Designing a minibinder against dermatopontin

How does a small helical protein grip a surface that mixes greasy side chains with exposed backbone and charged groups? Covering the nonpolar parts releases water, but any polar group buried along the way needs a new partner. That is the problem posed by this site on dermatopontin from Lymnaeoidea, a group of freshwater snails. Every structure and binding outcome here comes from computation, and none from measurement.

The target sequence: MRILCIAFVTLAITSGTLAGNINAFDQPFAFSCPAKKIISYISSVHDNFYEDRRWEIHCRSEGQTSGCVNSDDYVNNFDNPVFFLCPGSKVLTGIESYHHDHYEDRRFKFQCCDVTERIPSNCYTTANMNEWDGKLTMLVPEGQAIVGVFSHHNDFYEDRLFSFRLCTL

The 86-residue starting binder: DLDDLIEYLAKLIESMLKQFRQYAKQGVPYNKEDLREFMTEGIKYMFKELKDHDDDDDIDEEELEEIIEKEIEKLEEELEKEEEEQ

Folding the sequences together gives this model.
Amino acid sequence: MRILCIAFVTLAITSGTLAGNINAFDQPFAFSCPAKKIISYISSVHDNFYEDRRWEIHCRSEGQTSGCVNSDDYVNNFDNPVFFLCPGSKVLTGIESYHHDHYEDRRFKFQCCDVTERIPSNCYTTANMNEWDGKLTMLVPEGQAIVGVFSHHNDFYEDRLFSFRLCTL
Amino acid sequence: DLDDLIEYLAKLIESMLKQFRQYAKQGVPYNKEDLREFMTEGIKYMFKELKDHDDDDDIDEEELEEIIEKEIEKLEEELEKEEEEQ
């Protein structure tokens, strides 16, 4: 009983990728939603000492996911824009990224999946969801999904602004 | 500054071509209308941020829209070429 309680607490800590920050500053991360889920929440905080961001990503159920594809390569070079759009009718389910100290910036890869019998429609692009050095918060409204990411880097702030393409499912 | 914007757009187009070439190799379709809309809106949000903070350069919105449309036409031509080669 007591060993099971310790193991359960340890498992909960190691599975905290759904509820807490998924990376330490300057460290890489690779996040994918569990089966049958899509990304529902992204947040990120900047730190001026590290000139980097920590990320928190949550997922929610939307039905069966399938046909998942990943970027073969990172979609951006350091200091260059991120422009990513999920192919076909797929929606965002995963993000992979790493930091480079010389550039004080990150490169990104993305994963997208189909949601069975759901086709994105009525799509729109958000404004920037953070200020320079500020907290990013992207709460995906119920019944919607992320299908794209746009981001640009500024050398003075050593940071990025992010906007997203959202669609109704 | 206009020259900086043009260089930034060229880097954006190159990144997009790289991404869509990868999708073509995987045999996964993409939505050209959504691509056009997203690119246009993203660049406008980015440009509004640059205009508010960097300098007095008076790139008016009509000039910006013409530049964006021209670059989107180039992108669409390149994507059509890639599809024909598939």

Two helices and their connecting loop face the target. Every residue discussed with a number of 69 or above is the target's, and the rest are the binder's. Each round modifies the reference, meaning the best design so far, and is compared with it.

Round 1. We begin with Q22Y, Y23T and F38M. In the first helix, Gln22 rests on the target's Asp72, and Tyr23 on Phe84 and Pro87. In the second, Phe38 fills a broad patch including Phe83, Leu85, Val149 and Phe150. Predicted affinity falls. The model cannot place this variant reliably. Losing two aromatic rings from the interface may be responsible, but the three substitutions cannot be separated.

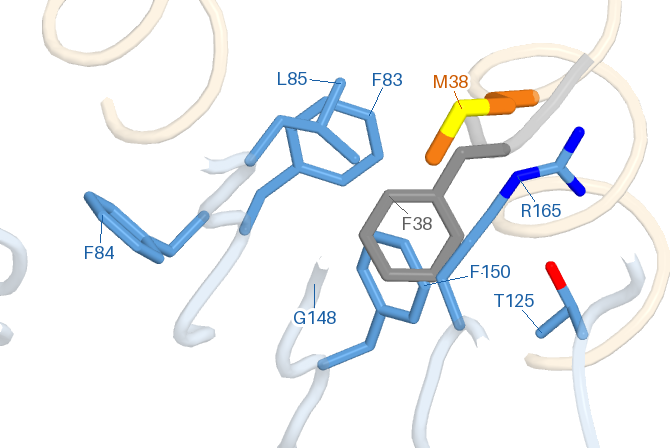
F38M near target Phe83, Leu85 and Phe150, with the old side chain gray, the new one orange and target residues blue. In every panel, a dashed line is a polar contact in that particular model; the description keeps to bonds found in a majority of the models.

Round 2. F38R, G42A and Y45L all lie in the second helix. Phe38 occupies its patch, Gly42 grazes target Phe150, and Tyr45 lies along Thr125 through Ala127. Computed binding goes down sharply. No dependable binding geometry emerges. One suspect is arginine, which would bring a positive charge into nonpolar surroundings beside the target's Arg165.

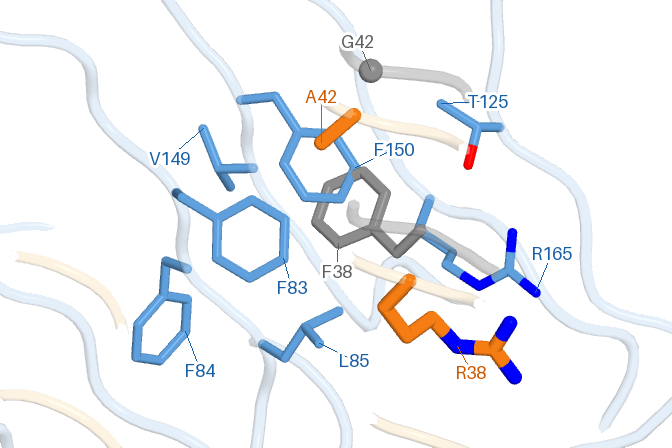
F38R and G42A with target Phe83, Leu85, Phe150 and Arg165.

Round 3. E41D shortens an acid in the second helix. Glu41 packs against and hydrogen-bonds to target Thr125, and forms a salt bridge with Arg165. The substitution is predicted to strengthen binding, so it enters the reference. Asp41 makes the same contacts, which leaves the gain unexplained. Perhaps the shorter side chain gives up less freedom on binding.

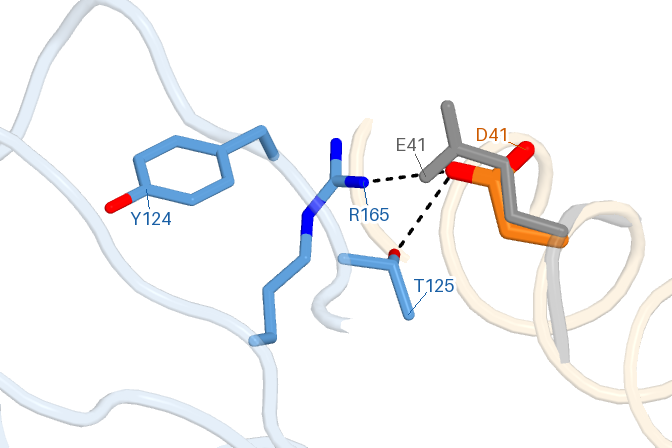
E41D beside target Thr125 and Arg165.

Round 4. Next come Y23V, D34V and E49F. Tyr23 now covers target Val69, Phe84 and Pro87. In the second helix, Asp34 brushes Leu85, while Glu49 hydrogen-bonds to Trp132 and touches Leu161. The variant ranks worse. Val34 meets Leu85 and Phe49 meets Trp132 and His152, but Val23 reaches only Pro87, and Gln22 loses contacts with Asn70 and Ser71. The new nonpolar contacts may not repay the lost ring and hydrogen bonds.

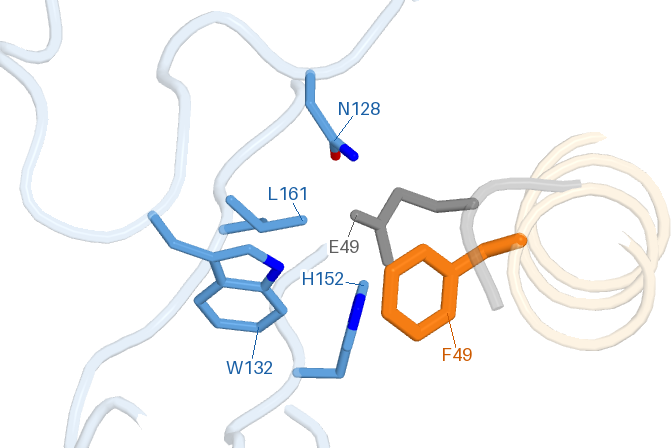
E49F with target Trp132, His152 and Leu161.

Round 5. M46R replaces a second-helix methionine that lies against target Phe150 and His152. Predicted affinity drops. Arg46 hydrogen-bonds to His152 and Tyr45 gains a bond to the Thr125 backbone, but the contact between position 46 and Phe150 disappears. In this background, the polar gains seem not to cover the lost packing.

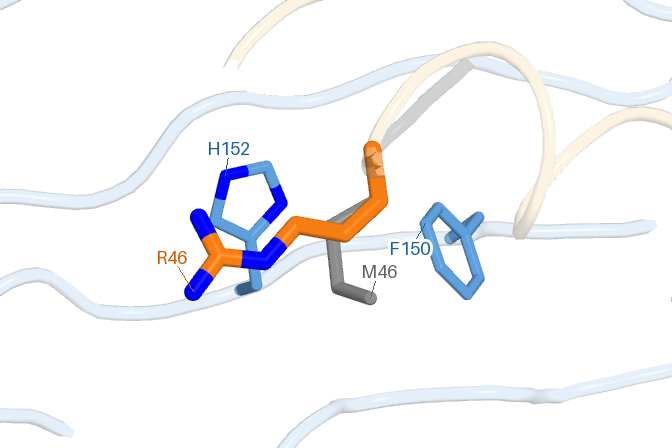
M46R next to target Phe150 and His152.

Round 6. F38N stands alone, exchanging the ring that sits among target Phe83, Leu85 and Phe150 for a small amide. It is predicted to destabilize the complex severely. The binder's placement becomes uncertain. Here we can assign the loss to one position, and the likely reason is that asparagine is too small and polar to cover this hydrophobic patch.

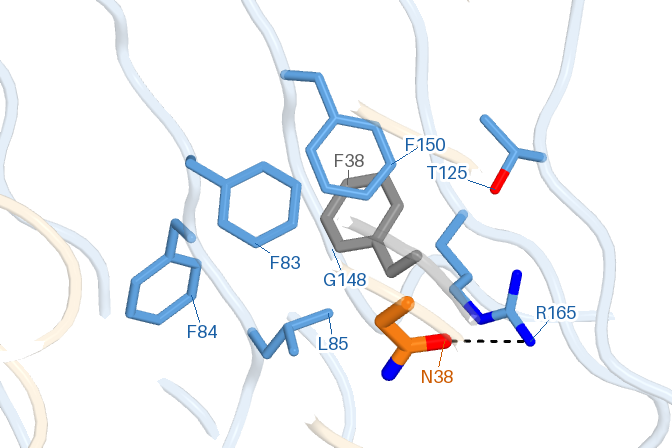
F38N with target Phe83, Leu85 and Phe150.

Round 7. Y23F removes the hydroxyl from the ring lying on target Val69, Phe84 and Pro87. Predicted affinity rises, and the reference takes on Phe23. The ring keeps all those partners and adds Asn70, although Lys18 leaves Asp73. The hydroxyl had no hydrogen bond to the target, so removing it probably lets the ring settle in without the cost of stripping water from a polar group.

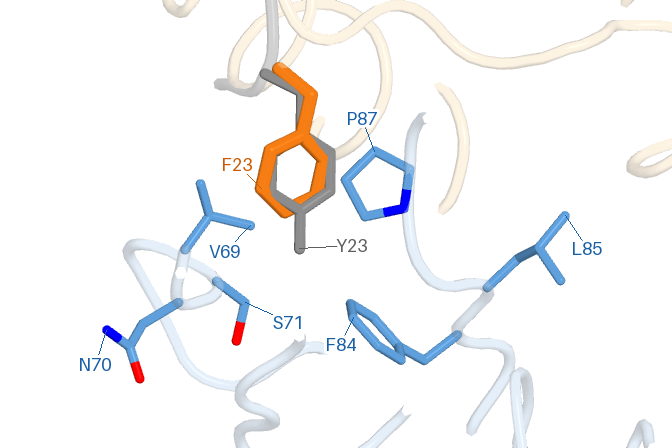
Y23F among target Val69, Asn70, Phe84 and Pro87.

Round 8. We turn to S15R, M16E and M39L. In the first helix, Ser15 hydrogen-bonds to the backbone of target Val75. Met16 and, from the second helix, Met39 both touch Phe83. The set is predicted to weaken binding greatly. The binder shifts: Arg15 keeps the backbone bond and Glu16 stays against Phe83, but Leu39 has no lasting contact, and Tyr8, Lys11 and Leu12 lose interactions while others form elsewhere. Putting charges so near an aromatic surface is a plausible cause.

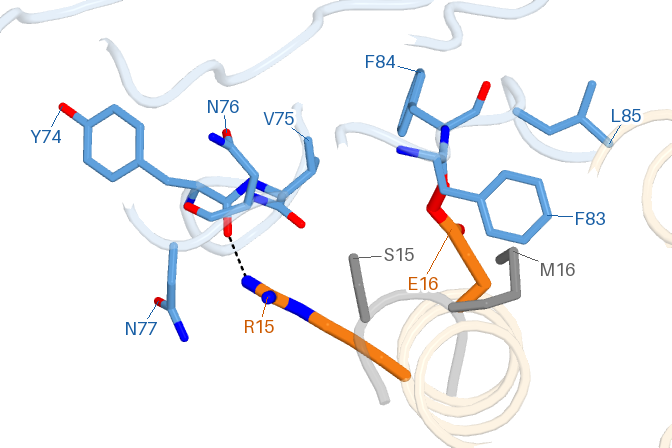
S15R and M16E near target Val75, Phe83 and Phe84.

Round 9. Now consider Y8F, Q19L and P29E. Tyr8, early in the first helix, touches target Asn80, Pro81 and His152 and bonds to the His153 backbone. Gln19 touches Val75 and Phe84 and bonds to the Phe83 backbone. In the loop, Pro29 makes a backbone hydrogen bond with Gly88. Computed binding is about level, so the reference stays. Positions 8 and 19 lose their hydrogen bonds, as does Gln22 with Asp72, while Phe8 gains Phe150 and Leu19 remains on Phe84. Gains and losses may cancel. Glu29 keeps the Gly88 bond, which uses no side chain.

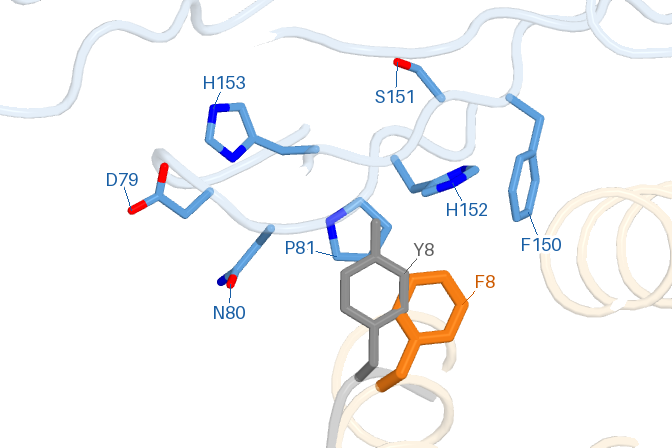
Y8F with target Pro81, Phe150, His152 and His153.

Round 10. L12I, L35P and F38L alter three residues that touch target Phe83. Leu12 also reaches Pro81 and Phe150, Leu35 reaches Leu85, and Phe38 spans its usual patch. The design ranks far worse. Ile12 loses Phe150, Pro35 has no stable partner, and Leu38 retains only Leu85 and Arg165. Despite new contacts elsewhere, the hydrophobic center looks underfilled, and proline may also distort the second helix.

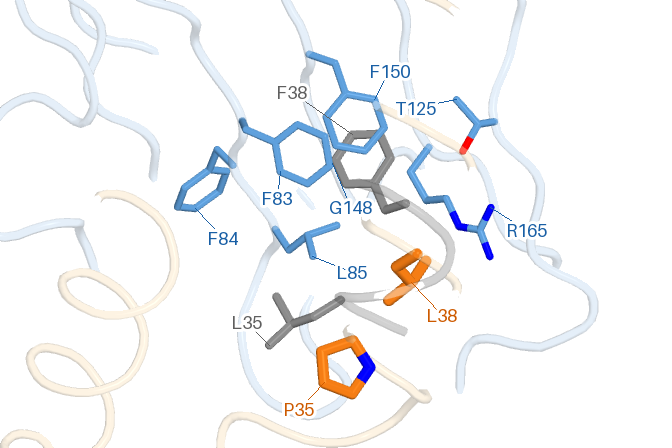
F38L and L35P with target Phe83, Leu85 and Phe150.

Round 11. Here we have L9A, K11Q and L35I. Leu9, in the first helix, has no regular target partner. Lys11 rests on Asn80 and Pro81, and Leu35 on Phe83 and Leu85. Computed binding goes up, and all three are carried forward. The substituted residues actually touch less: Ala9 stays clear, Gln11 keeps only Pro81, and Ile35 just skims Leu85. However, Ser15 and Gln19 gain backbone bonds to Phe83 and Leu85, respectively, and Phe23 reaches Ser71, while Tyr8 and Gln22 each lose a hydrogen bond. The first helix may be seated better, though no single substitution can claim the credit.

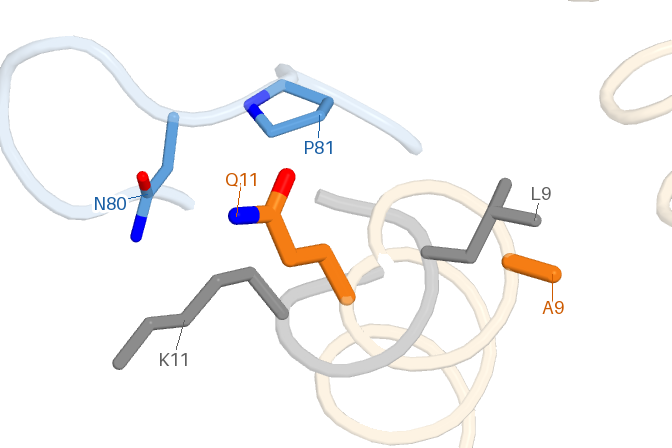
K11Q and L9A with target Asn80 and Pro81.

Round 12. M46R returns on the current reference, where Met46 still touches target Phe150 and His152. Predicted affinity is essentially unchanged, and we keep methionine. Arg46 again gives up Phe150 and bonds to His152. This time Gln11 bonds to Asn80 and Phe38 gains packing, while Tyr45 leaves Asn128. Comparison with round 5 suggests that the cost of this exchange depends on the surrounding interface.

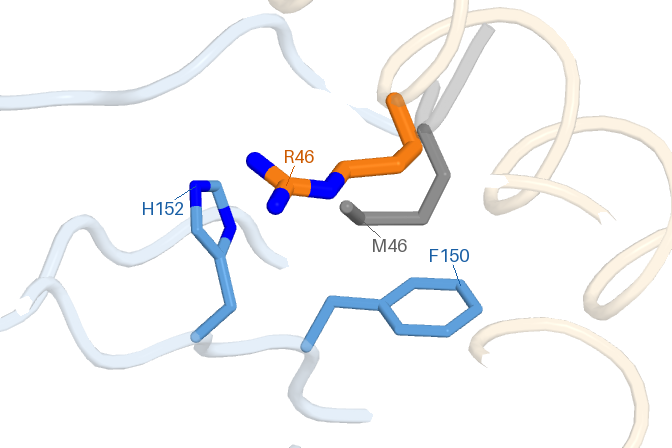
M46R alongside target Phe150 and His152.

Round 13. This variant combines P29L, M46R and D52K. Pro29 holds the backbone bond to target Gly88, Met46 lies on Phe150 and His152, and Asp52, farther along the second helix, has no consistent contact. The combination is predicted to stabilize the complex and becomes the reference. Leu29 preserves the bond, but neither Arg46 nor Lys52 engages the target steadily. Tyr8 gains a bond to His152 and Ser15 packs against Phe83, while Leu12 and Glu49 lose contacts. These changes offer no clear explanation, and arginine alone did not help in either earlier test.

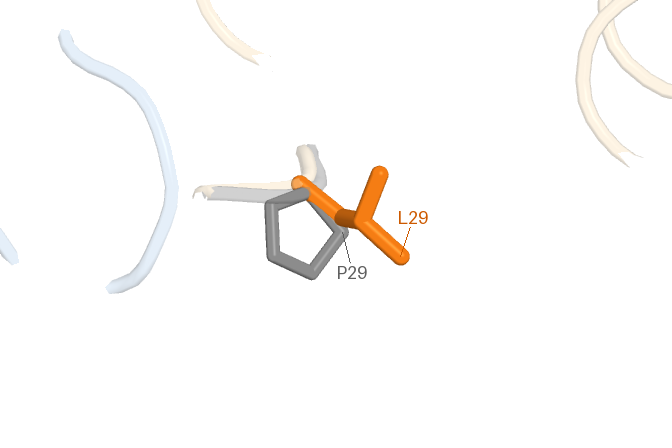
P29L, with no target residue near enough to be drawn.

Round 14. Q26K changes a glutamine at the end of the first helix that hydrogen-bonds to target Asp72 and the Asn70 backbone. The ranking hardly moves, and Gln26 stays. Lys26 keeps the backbone bond and forms a salt bridge with Asp72, while Ser15 loses its packing on Phe83. With water competing for both charges, a salt bridge may be worth no more than the hydrogen bond it replaces.

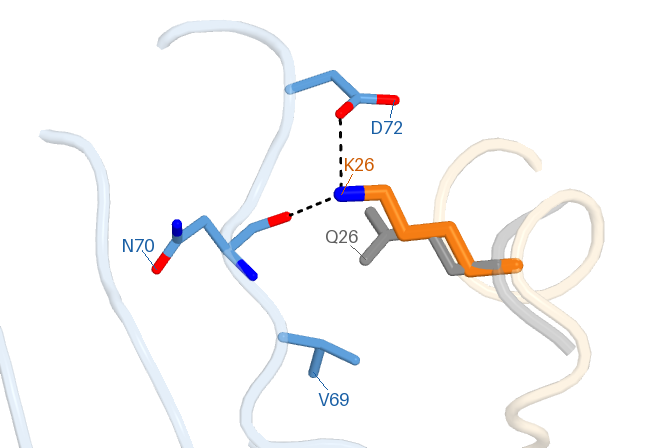
Q26K beside target Asn70 and Asp72.

Round 15. Take Q19F, Q22H and Y30V together. Gln19 bonds to the backbone of target Phe83 and Leu85, and Gln22 to that of Asp72. The loop's Tyr30 bonds to the Leu85 backbone and covers Leu85 through Pro87. Predicted affinity falls steeply. The model finds no convincing arrangement for the complex. Disturbing several backbone bonds together is a plausible cause. Since a variant with Leu19 held level in round 9, the bulk of Phe19 or the other two substitutions may matter more than losing that amide.

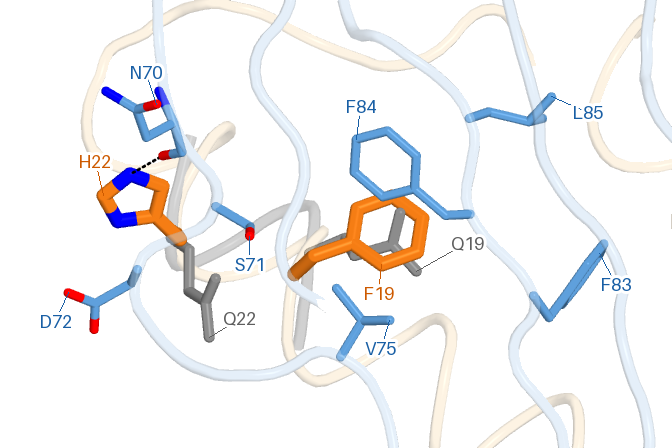
Q19F and Q22H with target Asp72, Phe83, Phe84 and Leu85.

Round 16. Y8R, F23E and F38E replace three rings with charged side chains. Tyr8 touches target Phe83 and bonds to His152, Phe23 lies between Val69, Phe84 and Pro87, and Phe38 covers Phe83 through Leu85 and Phe150. The variant is predicted to weaken binding drastically. Its position on the target cannot be established. Charged groups are probably too costly to bury on these surfaces.

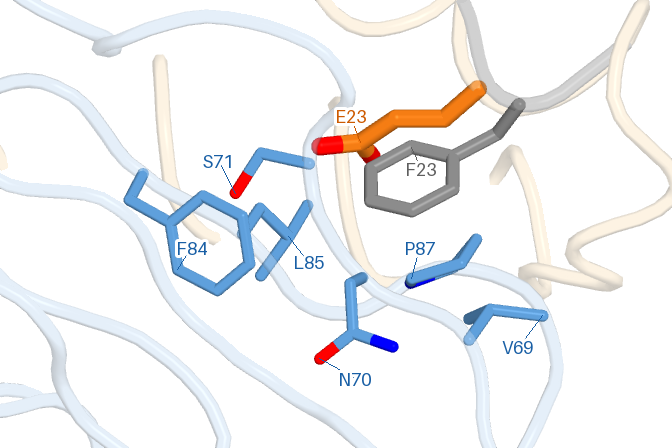
F23E, with the variant laid onto the earlier design's pose, near target Val69, Phe84 and Pro87.

The best design overall is the one from round 13, carrying L9A, K11Q, Y23F, P29L, L35I, E41D, M46R and D52K. It ranks far better than the start, and its interface is predicted with confidence.

Its sequence: DLDDLIEYAAQLIESMLKQFRQFAKQGVLYNKEDIREFMTDGIKYRFKELKKHDDDDDIDEEELEEIIEKEIEKLEEELEKEEEEQ

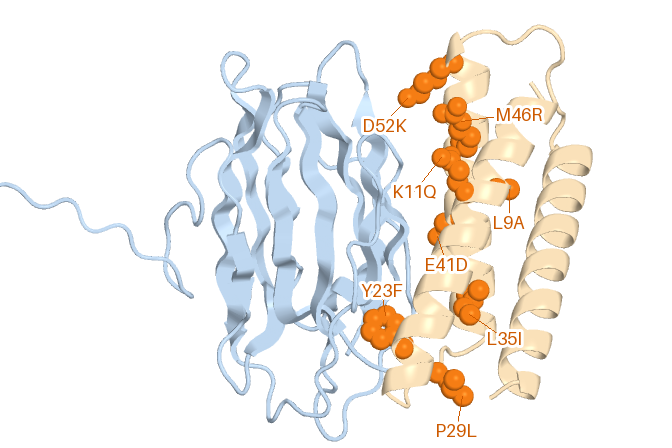
The whole final complex, with the target pale blue, the binder pale orange and side chains that differ from the start as orange spheres.

So what does this target want? The predictions favor a large hydrophobic ring at binder position 38, over target Phe83, Leu85 and Phe150, with nonpolar Leu12 and Met16 nearby. They favor a second ring at position 23, against Val69, Phe84 and Pro87, where phenylalanine outranks tyrosine. At position 41 they favor a short acid facing Thr125 and Arg165.

Around these anchors, the best model uses Ser15, Gln19, Gln22, Gln26 and Tyr30 to hydrogen-bond with exposed target backbone, although those bonds are not shown to be individually necessary. Position 29 bonds through its own backbone and accepts varied side chains. The predictions argue against shrinking the two anchor rings, placing charge on the hydrophobic patches, or putting proline inside the second helix, though most of that evidence comes from combined substitutions. Adding a polar contact at position 26 or 46 brings no predicted gain by itself.